The target is an HPt domain-containing protein from Thiocapsa imhoffii, possibly a single domain of it: MTAWWTSVTATPANPAGQSAAPADDESRPLPAPDPGEVLDLAVLIRLEADLGRESVRELLTLFGSEAARRCTRLEAAIAAGDPLEAAKEAHALKGSALTFGACRLSACALSFEQAGRGGDLNFIVQSMPQLLGLLQETQRQLGAHFGA

The starting design is a 93-residue minibinder: SESIEEKIRERLEDLEDDEEEFERIEQFLEWIKDLAKELKKEGKLDEDNVDTFVYRFVGKFRKELKKEKGIEFSLEIKENLFSLAMEIVEEAI

Modelled complex:
């Protein structure tokens, strides 16, 4: 069944949605999300257009389990006093968040990544409740958007 | 290094008894590996967008399997396929 798969793919231009938005017109940028917005709707609209609503719903289940796994490993890195491992887990969470337009979660994950690379576990420990709250709100809004 | 066939057997043991599913996953993983290499060469794939690349193509692959063959994977297989695809793509770039 090899040929069927190769017939369904287009060369991806921008897995994070950056190329698609600028590729339409670099002189006419998509509206930026409002300050405090949890989700970037332009990313979600493109993701649904690319994959269809049902496929995105299935990916949301995967996103949820992946994010939970990363948070568990992040907490373990904190307990072990291992800021570089915390940075690695935060980087992975940032990547998952970007895929679904979770712009506030990805920004928070970036700050955790930067803090971990700088050895600042105290920032990560103090900010962990904020990350978990953003993840929970992100999952709620993604579910509401796609009817999951 | 370890072949994709060997990696599937290690990470997706439940599939060893379903030759059709095994073959499709192997072909997809080989294809996404080769695509990742080409996109890296073109400057279109890097550490900042690799997660999105893998999510989208794992999503497309599963959508097509469900559409064409009615194949649905358990959550465990979905997680392991994603993890394996990430590993393969990251090693390729």
């Amino acid at each position: 069944m090899t040929a069927w798969w190769t017939s369904v793919t287009a060369t991806p231009a921008n897995p994070a949605g950056q190329s698609a938005a600028p590729a339409d017109d670099e002189s006419r940028p998509l509206p930026a999300p409002d300050p405090g917005e949890v989700l970037d709707l332009a990313v979600l609209i493109r993701l649904e257009a690319d994959l269809g609503r049902e496929s995105v719903r299935e990916l949301l289940t995967l996103f949820g389990s992946e994010a939970a796994r990363r948070c568990t490993r992040l907490e373990a890195a904190i307990a072990a006093g291992d800021p570089l491992e915390a940075a690695k887990e935060a980087h992975a969470l940032k990547g998952s968040a970007l895929t679904f337009g979770a712009c506030r979660l990805s920004a928070c994950a970036l700050s955790f990544e930067q803090a971990g690379r700088g050895g600042d576990l105290n920032f990560i420990v103090q900010s962990m409740p904020q990350l978990l709250g953003l993840l929970q709100e992100t999952q709620r809004q993604l579910g509401a958007h796609f009817g999951a | 290094s370890e072949s994709i066939e060997e990696k599937i057997r290690e990470r997706l043991e439940d599939l060893e008894d379903d030759e059709e599913e095994f073959e499709r996953i192997e072909q997809f993983l080989e294809w996404i590996k080769d695509l990742a290499k080409e996109l890296k060469k073109e400057g279109k794939l890097d550490e900042d967008n690799v997660d999105t690349f893998v999510y989208r193509f794992v999503g497309k692959f599963r959508k097509e399997l469900k559409k064409e063959k009615g194949i649905e994977f358990s959550l465990e297989i979905k997680e392991n396929l994603f993890s394996l695809a990430m590993e393969i793509v990251e090693e390729a770039i």

The site is largely helical. It includes the target's N-terminal W4 and W5, a partly acidic stretch from D50 to E66 that carries L51 and L62, and a patch from G95 to F100. The binder meets it with helix 3, supported by helices 2 and 4. All structures and binding outcomes here are computed, not measured. Each round is compared with the template, the best design so far.

Round 1 changes F to Y at binder positions 57 and 82, and predicted association deteriorates sharply. In helix 3, F57 rests against target T9 and P12, whereas Y57 only grazes target W5. In helix 4, position 82 keeps target E66 but loses target L62. Binder Y55 also loses target L62 and its hydrogen bond to target S96. The added hydroxyls may suit these partly nonpolar contacts poorly.

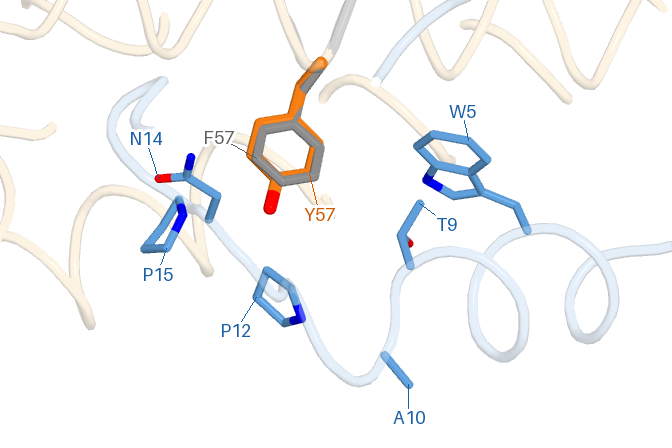
F to Y at position 57 near target W5, T9 and P12, with the old side chain gray, the new one orange and target residues blue. Throughout, dashed lines are the polar contacts of just the one model drawn; the text goes by what most predictions agree on, which may be fewer bonds.

Round 2 changes Y to H at position 55 and E to D at position 64. Judged against the template, the modelled hold is far looser. In the template's helix 3, Y55 contacts target L62, S96, T99 and F100, while E64 lies against target W4, W5 and V8. The variant cannot be placed reliably, and either smaller side chain could be responsible.

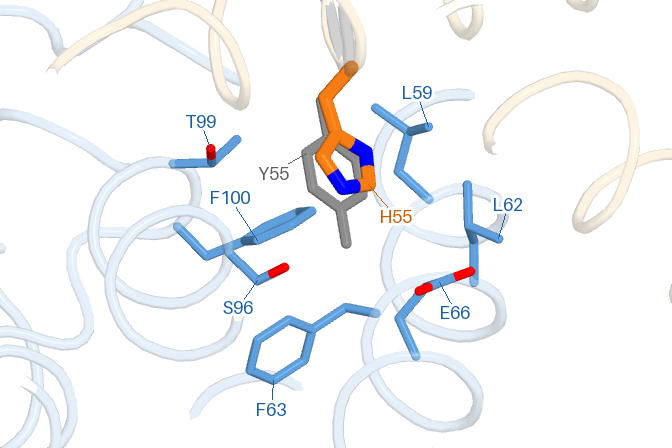
Y to H at position 55, overlaid on the template's pose, with target L62, S96, T99 and F100.

Round 3 changes R to F at position 56 and F to D at position 57: a predicted impairment. Binder F56 meets target L47, D50 and L51, but the salt bridges from binder R56 and K60 to target D50 disappear. Binder D57 makes no lasting contact, so the new packing may fail to offset the lost bridges and the ring that covered target T9 and P12.

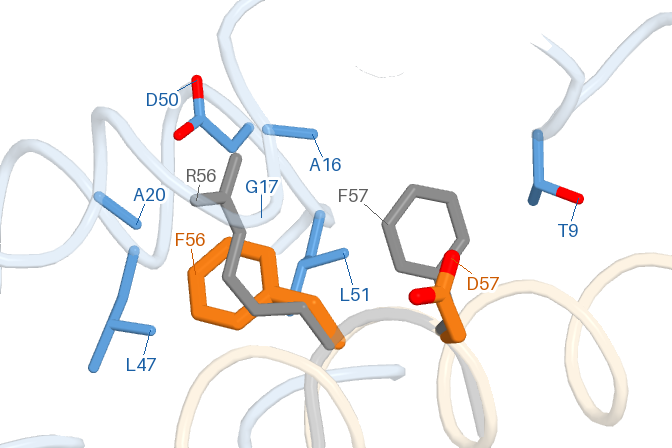
R to F at position 56 and F to D at position 57, with target T9, L47, D50 and L51.

Round 4 changes W to D at position 31 and T to L at position 52, which in this model leaves the binder much worse at binding. In the template, W31 of helix 2 covers target W5, T6 and T9, and T52 of helix 3 hydrogen-bonds to target T99. The variant's placement is uncertain. Losing either the broad ring or the hydroxyl could explain the decline.

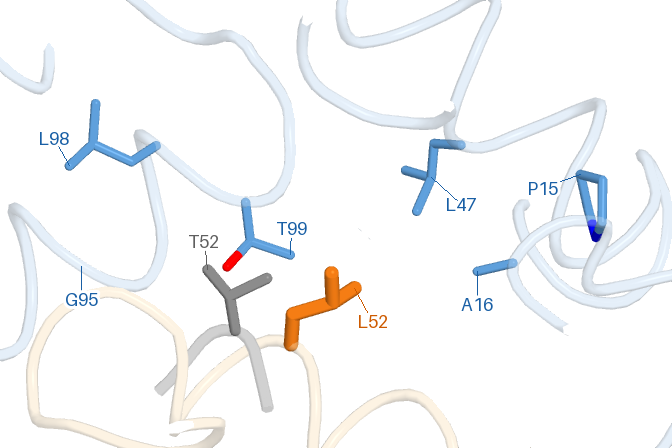
T to L at position 52, with target A16, G95 and T99.

If Y is changed to S at position 55 and K to Y at position 69, as in round 5, binding is expected to fall steeply. Binder K69, in helix 3, has no stable contact to lose, while serine at 55 is too small to span target L62 and F100. That points tentatively to the missing ring, though no dependable pose emerges.

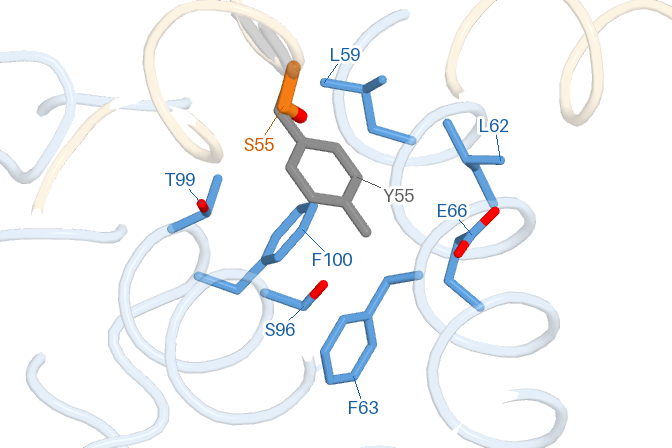
Y to S at position 55, overlaid on the template's pose, with target L62, S96 and F100.

With K to W at position 44 and Y to N at position 55 in round 6, predicted association deteriorates severely. The binder's loop residue K44 only brushes target P15, and the variant finds no settled position. Asparagine can form hydrogen bonds but probably cannot replace tyrosine's packing, although the bulky tryptophan may also contribute.

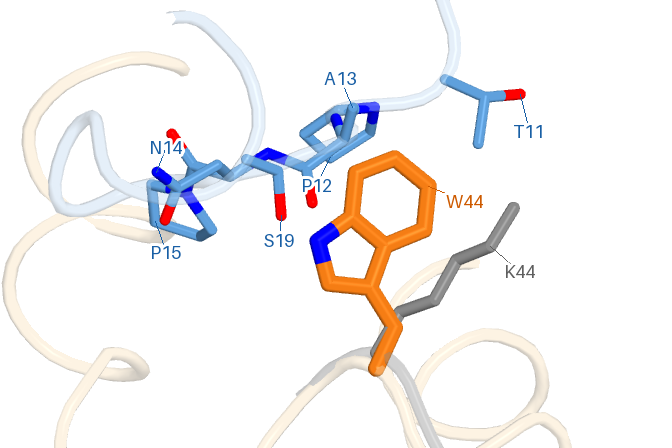
K to W at position 44, overlaid on the template's pose, with target P12 and P15.

Round 7 changes D to Q at position 51 and R to Y at position 56, both in helix 3, and the computed hold is firmer than the template's. Binder Q51 reaches target A92 as well as G95. Binder Y56 trades a salt bridge with target D50 for packing against target V8, P12, D50 and L51.

The binder also shifts. Its E90 pairs with target R70 and its G59 backbone hydrogen-bonds to target S55, while its R24, Y55 and K60 lose target W4, L62 and D50, respectively. Broader packing may explain the gain, but neither change is tested alone. Both enter the template.

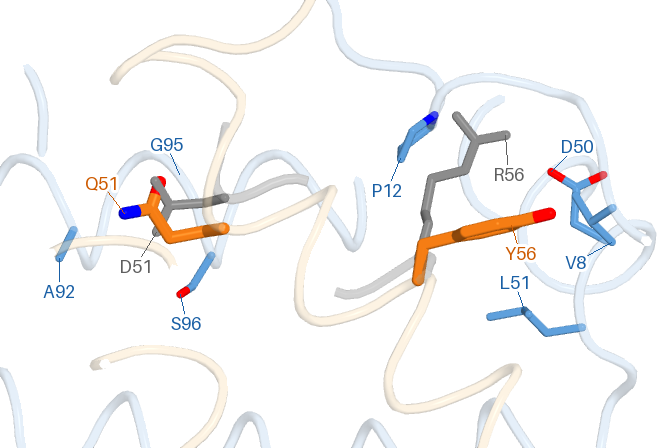
R to Y at position 56 and D to Q at position 51, with target V8, P12, D50, L51, A92 and G95.

Round 8 changes E to T at position 47 and Y to E at position 55: a large predicted impairment. In the template, loop residue E47 makes a backbone hydrogen bond to target H91, and Y55 sits among target F63, S96, T99 and F100. The variant has no trustworthy pose, but a carboxylate is plausibly a poor partner for those phenylalanines.

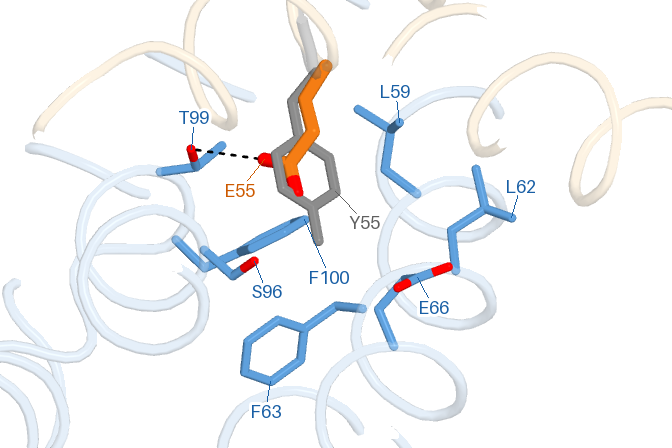
Y to E at position 55, with target F63, S96, T99 and F100.

Round 9 changes E to D at position 79 and F to Y at position 82, leaving the modelled binder much worse at binding. In helix 4, D79 keeps target L62 but swaps a hydrogen bond to target S65 for a salt bridge with target R69. The pose shifts, breaking the links to target S55 and R70. Binder Y82 loses target L62 as in round 1, which casts suspicion on its hydroxyl.

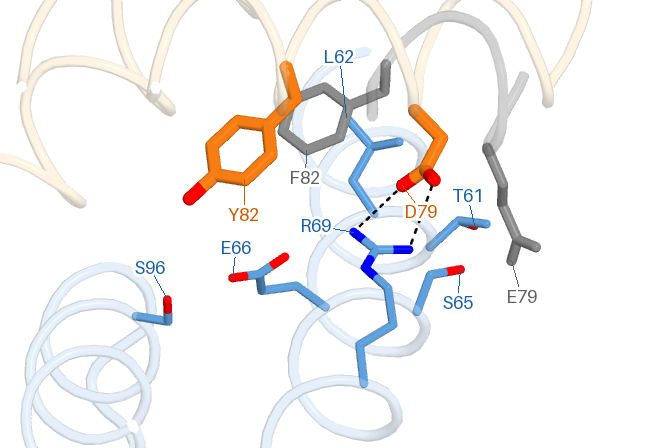
E to D at position 79 and F to Y at position 82, with target L62, S65, E66 and R69.

If Q is changed to M at position 27 and F to T at position 82, as in round 10, predicted binding drops greatly. In helix 2, M27 reaches target M1, where the glutamine has no regular partner. The binder moves and gains packing on target E58 and L62. Its T82, however, scarcely reaches target L62 and loses target E66, suggesting that the phenyl ring is hard to replace.

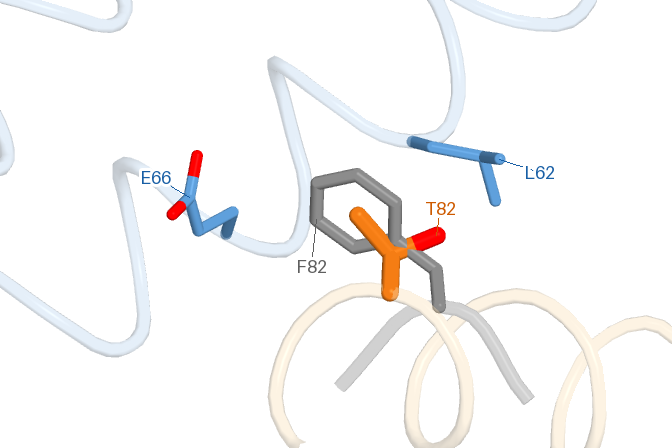
F to T at position 82, with target L62 and E66.

With Y to F at position 55 and K to R at position 69 in round 11, modelled association deteriorates. Binder F55 keeps the tyrosine's packing partners and adds target L62, while position 69 stays unengaged. Binder G59 loses its backbone bond to target S55, but the contacts do not clearly explain the result.

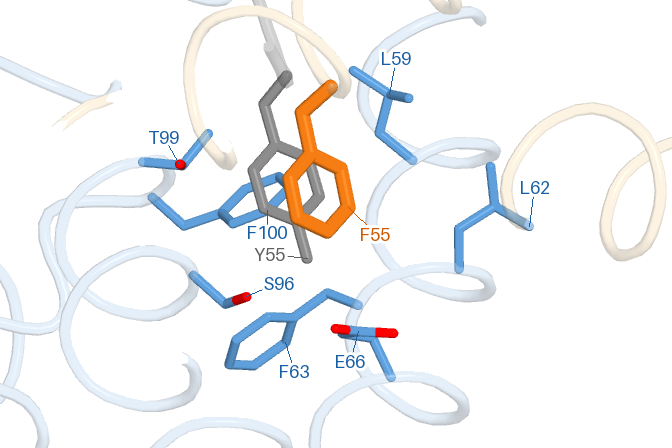
Y to F at position 55, with target L62, F63, S96 and F100.

Round 12 changes R to M at position 24 and R to L at position 62. Against the template, the predicted hold is firmer. In helix 2, M24 settles on target W4, which the arginine no longer engages. In helix 3, binder L62 packs against target E58 in place of a salt bridge.

As the pose adjusts, binder W31 gains target T9, and binder Y55 gains target L59 and a hydrogen bond to target E66. The backbone bond to target S55 is lost. The nonpolar side chains may together seat the helices better, and both are carried forward.

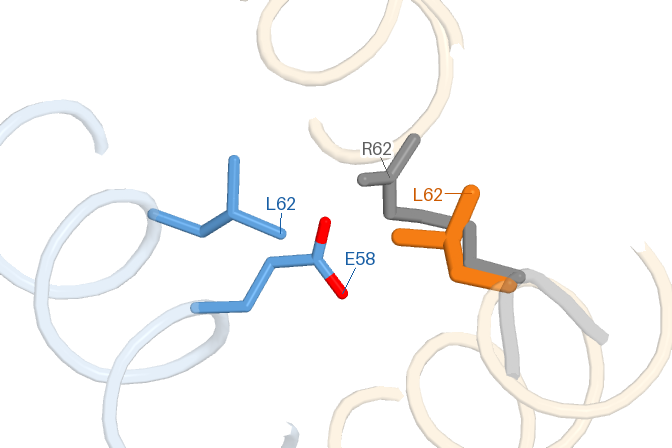
R to L at position 62, with target E58 and L62.

Round 13 changes K to I at position 60 and F to A at position 61: a predicted wash. In helix 3, I60 keeps target L51 but loses V8, and A61 gives up target W5 and only skims W4. Binder E68 and K69 leave target W4, perhaps offset by new contacts from binder M24 to target W4 and from binder Y56 to target L47 and D50. The template stands.

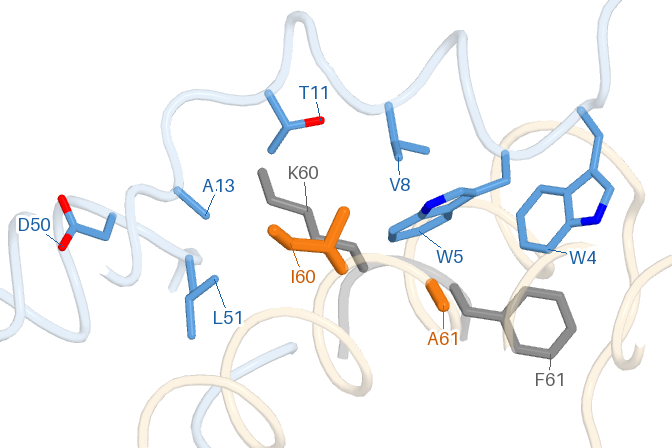
K to I at position 60 and F to A at position 61, with target W4, W5, V8 and L51.

Round 14 changes E to M at position 64 and L to V at position 75, leaving modelled binding no better or worse. Binder M64 retains target V8 but loses W4, and the shorter V75 in helix 4 nearly leaves target T61. Binder Y55 picks up target L62, which may compensate. Neither change is kept.

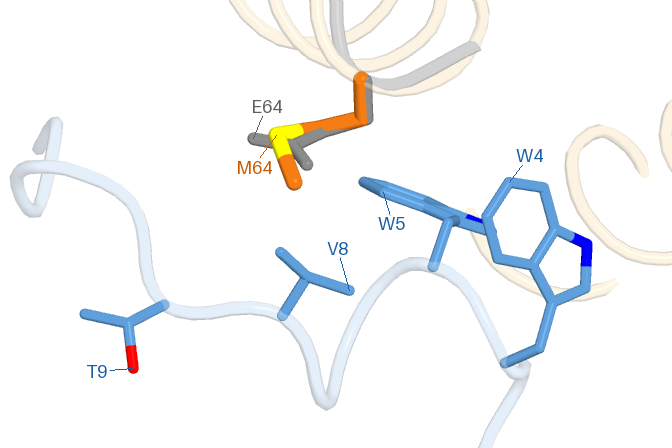
E to M at position 64, with target W4 and V8.

If K is changed to R at position 44 and E to D at position 47, as in round 15, binding is expected to stay flat. Both loop changes preserve charge. Position 44 goes from no lasting contact to grazing target T11 and P12, and binder D47 keeps both the packing and the backbone bond with target H91. The template is unchanged.

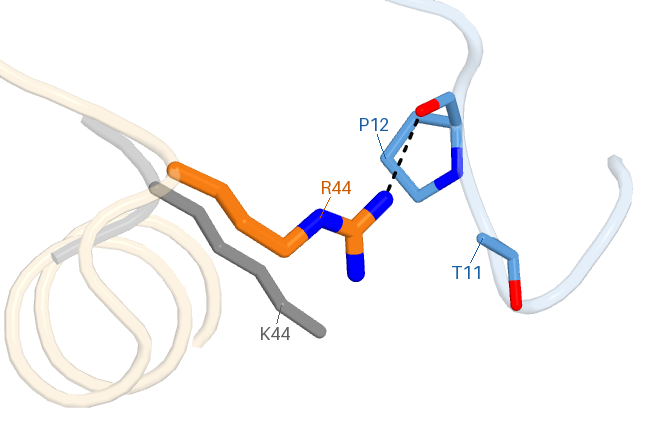
K to R at position 44, with target T11 and P12.

With E to N at position 47 and D to N at position 48 in round 16, predicted association holds. Binder N47 stops packing against target H91 but keeps the backbone bond, and position 48 still skims target H91 while leaving K94. Elsewhere the binder gains contacts with target P12, S55 and L62 and loses one with T9. These loop charges appear dispensable, but the changes are not adopted.

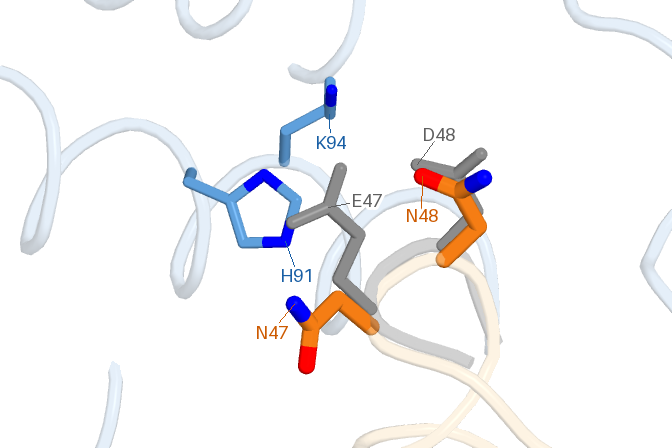
D to N at position 48 and E to N at position 47, with target H91 and K94.

Round 17 changes K to N at position 44 and Y to A at position 56, and the computed hold is neither firmer nor looser. Binder N44 brushes target P15, where the lysine is unengaged. Binder Y56 by now contacts only target L51, and A56 loses even that, so the ring seems to add little in this pose. The template stays.

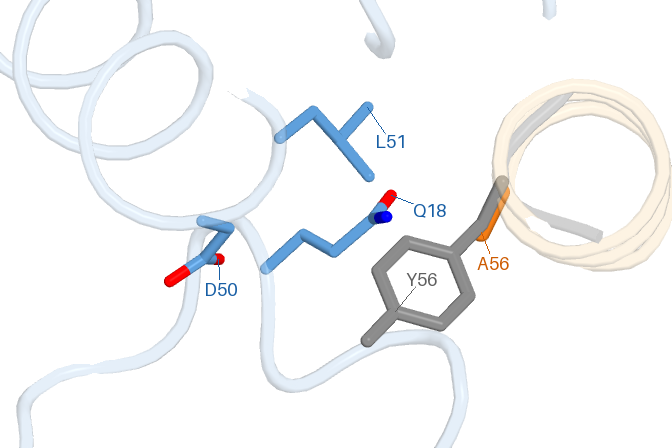
Y to A at position 56, with target D50 and L51.

Round 18 changes F to L at position 53 and E to Q at position 87, leaving predicted binding about the same. Neither side chain at 53, in helix 3, engages the target consistently. In helix 4, Q87 loses the salt bridge to target R73, while binder Y55 gains target L62. The bridge may be minor or its loss compensated, and neither change is retained.

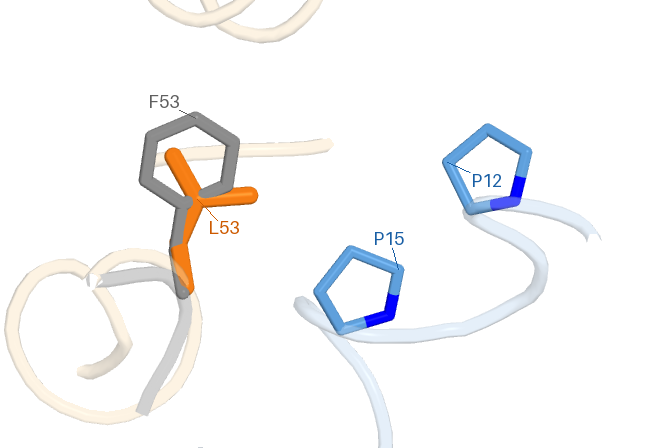
F to L at position 53, with target P12 and P15.

The best design is the template from round 12, which carries M24, Q51, Y56 and L62 and is predicted to bind far better than the start: SESIEEKIRERLEDLEDDEEEFEMIEQFLEWIKDLAKELKKEGKLDEDNVQTFVYYFVGKFLKELKKEKGIEFSLEIKENLFSLAMEIVEEAI

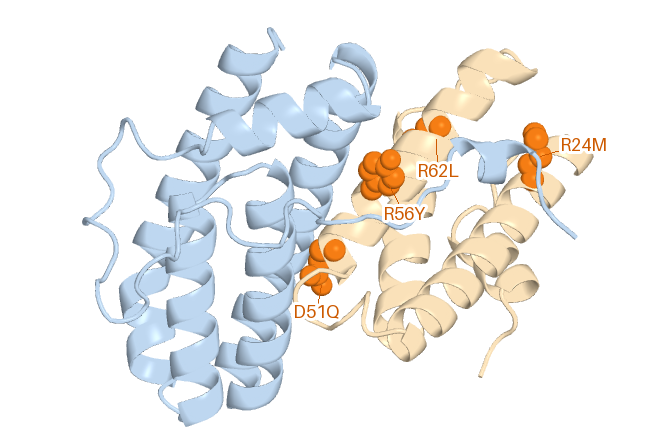
The final complex, with the target pale blue, the binder pale orange and side chains that differ from the start as orange spheres.

The predictions favor a binder built around aromatic packing, although paired changes make each assignment an inference. The strongest cases are binder Y55, which fits among target L59, F63, S96, T99 and F100 and hydrogen-bonds to target E66, and binder F82, which lies across target L62 and E66. Every variant replacing either fares worse, even with another aromatic ring. With less evidence, the predictions favor binder F57 against target T9 and P12, binder W31 against target W5, and binder T52 hydrogen-bonded to target T99.

They also favor nonpolar M24 and L62 together on the binder, facing target W4 and E58, and binder Q51 with Y56, though that ring later appears expendable. Binder positions 44, 47, 48, 53, 60, 61, 64, 75 and 87 each tolerate at least one substitution. The changes to avoid are those that shrink, add charge to or alter the hydroxyl content of the rings at 55, 57 and 82, or that remove W31 and T52 together.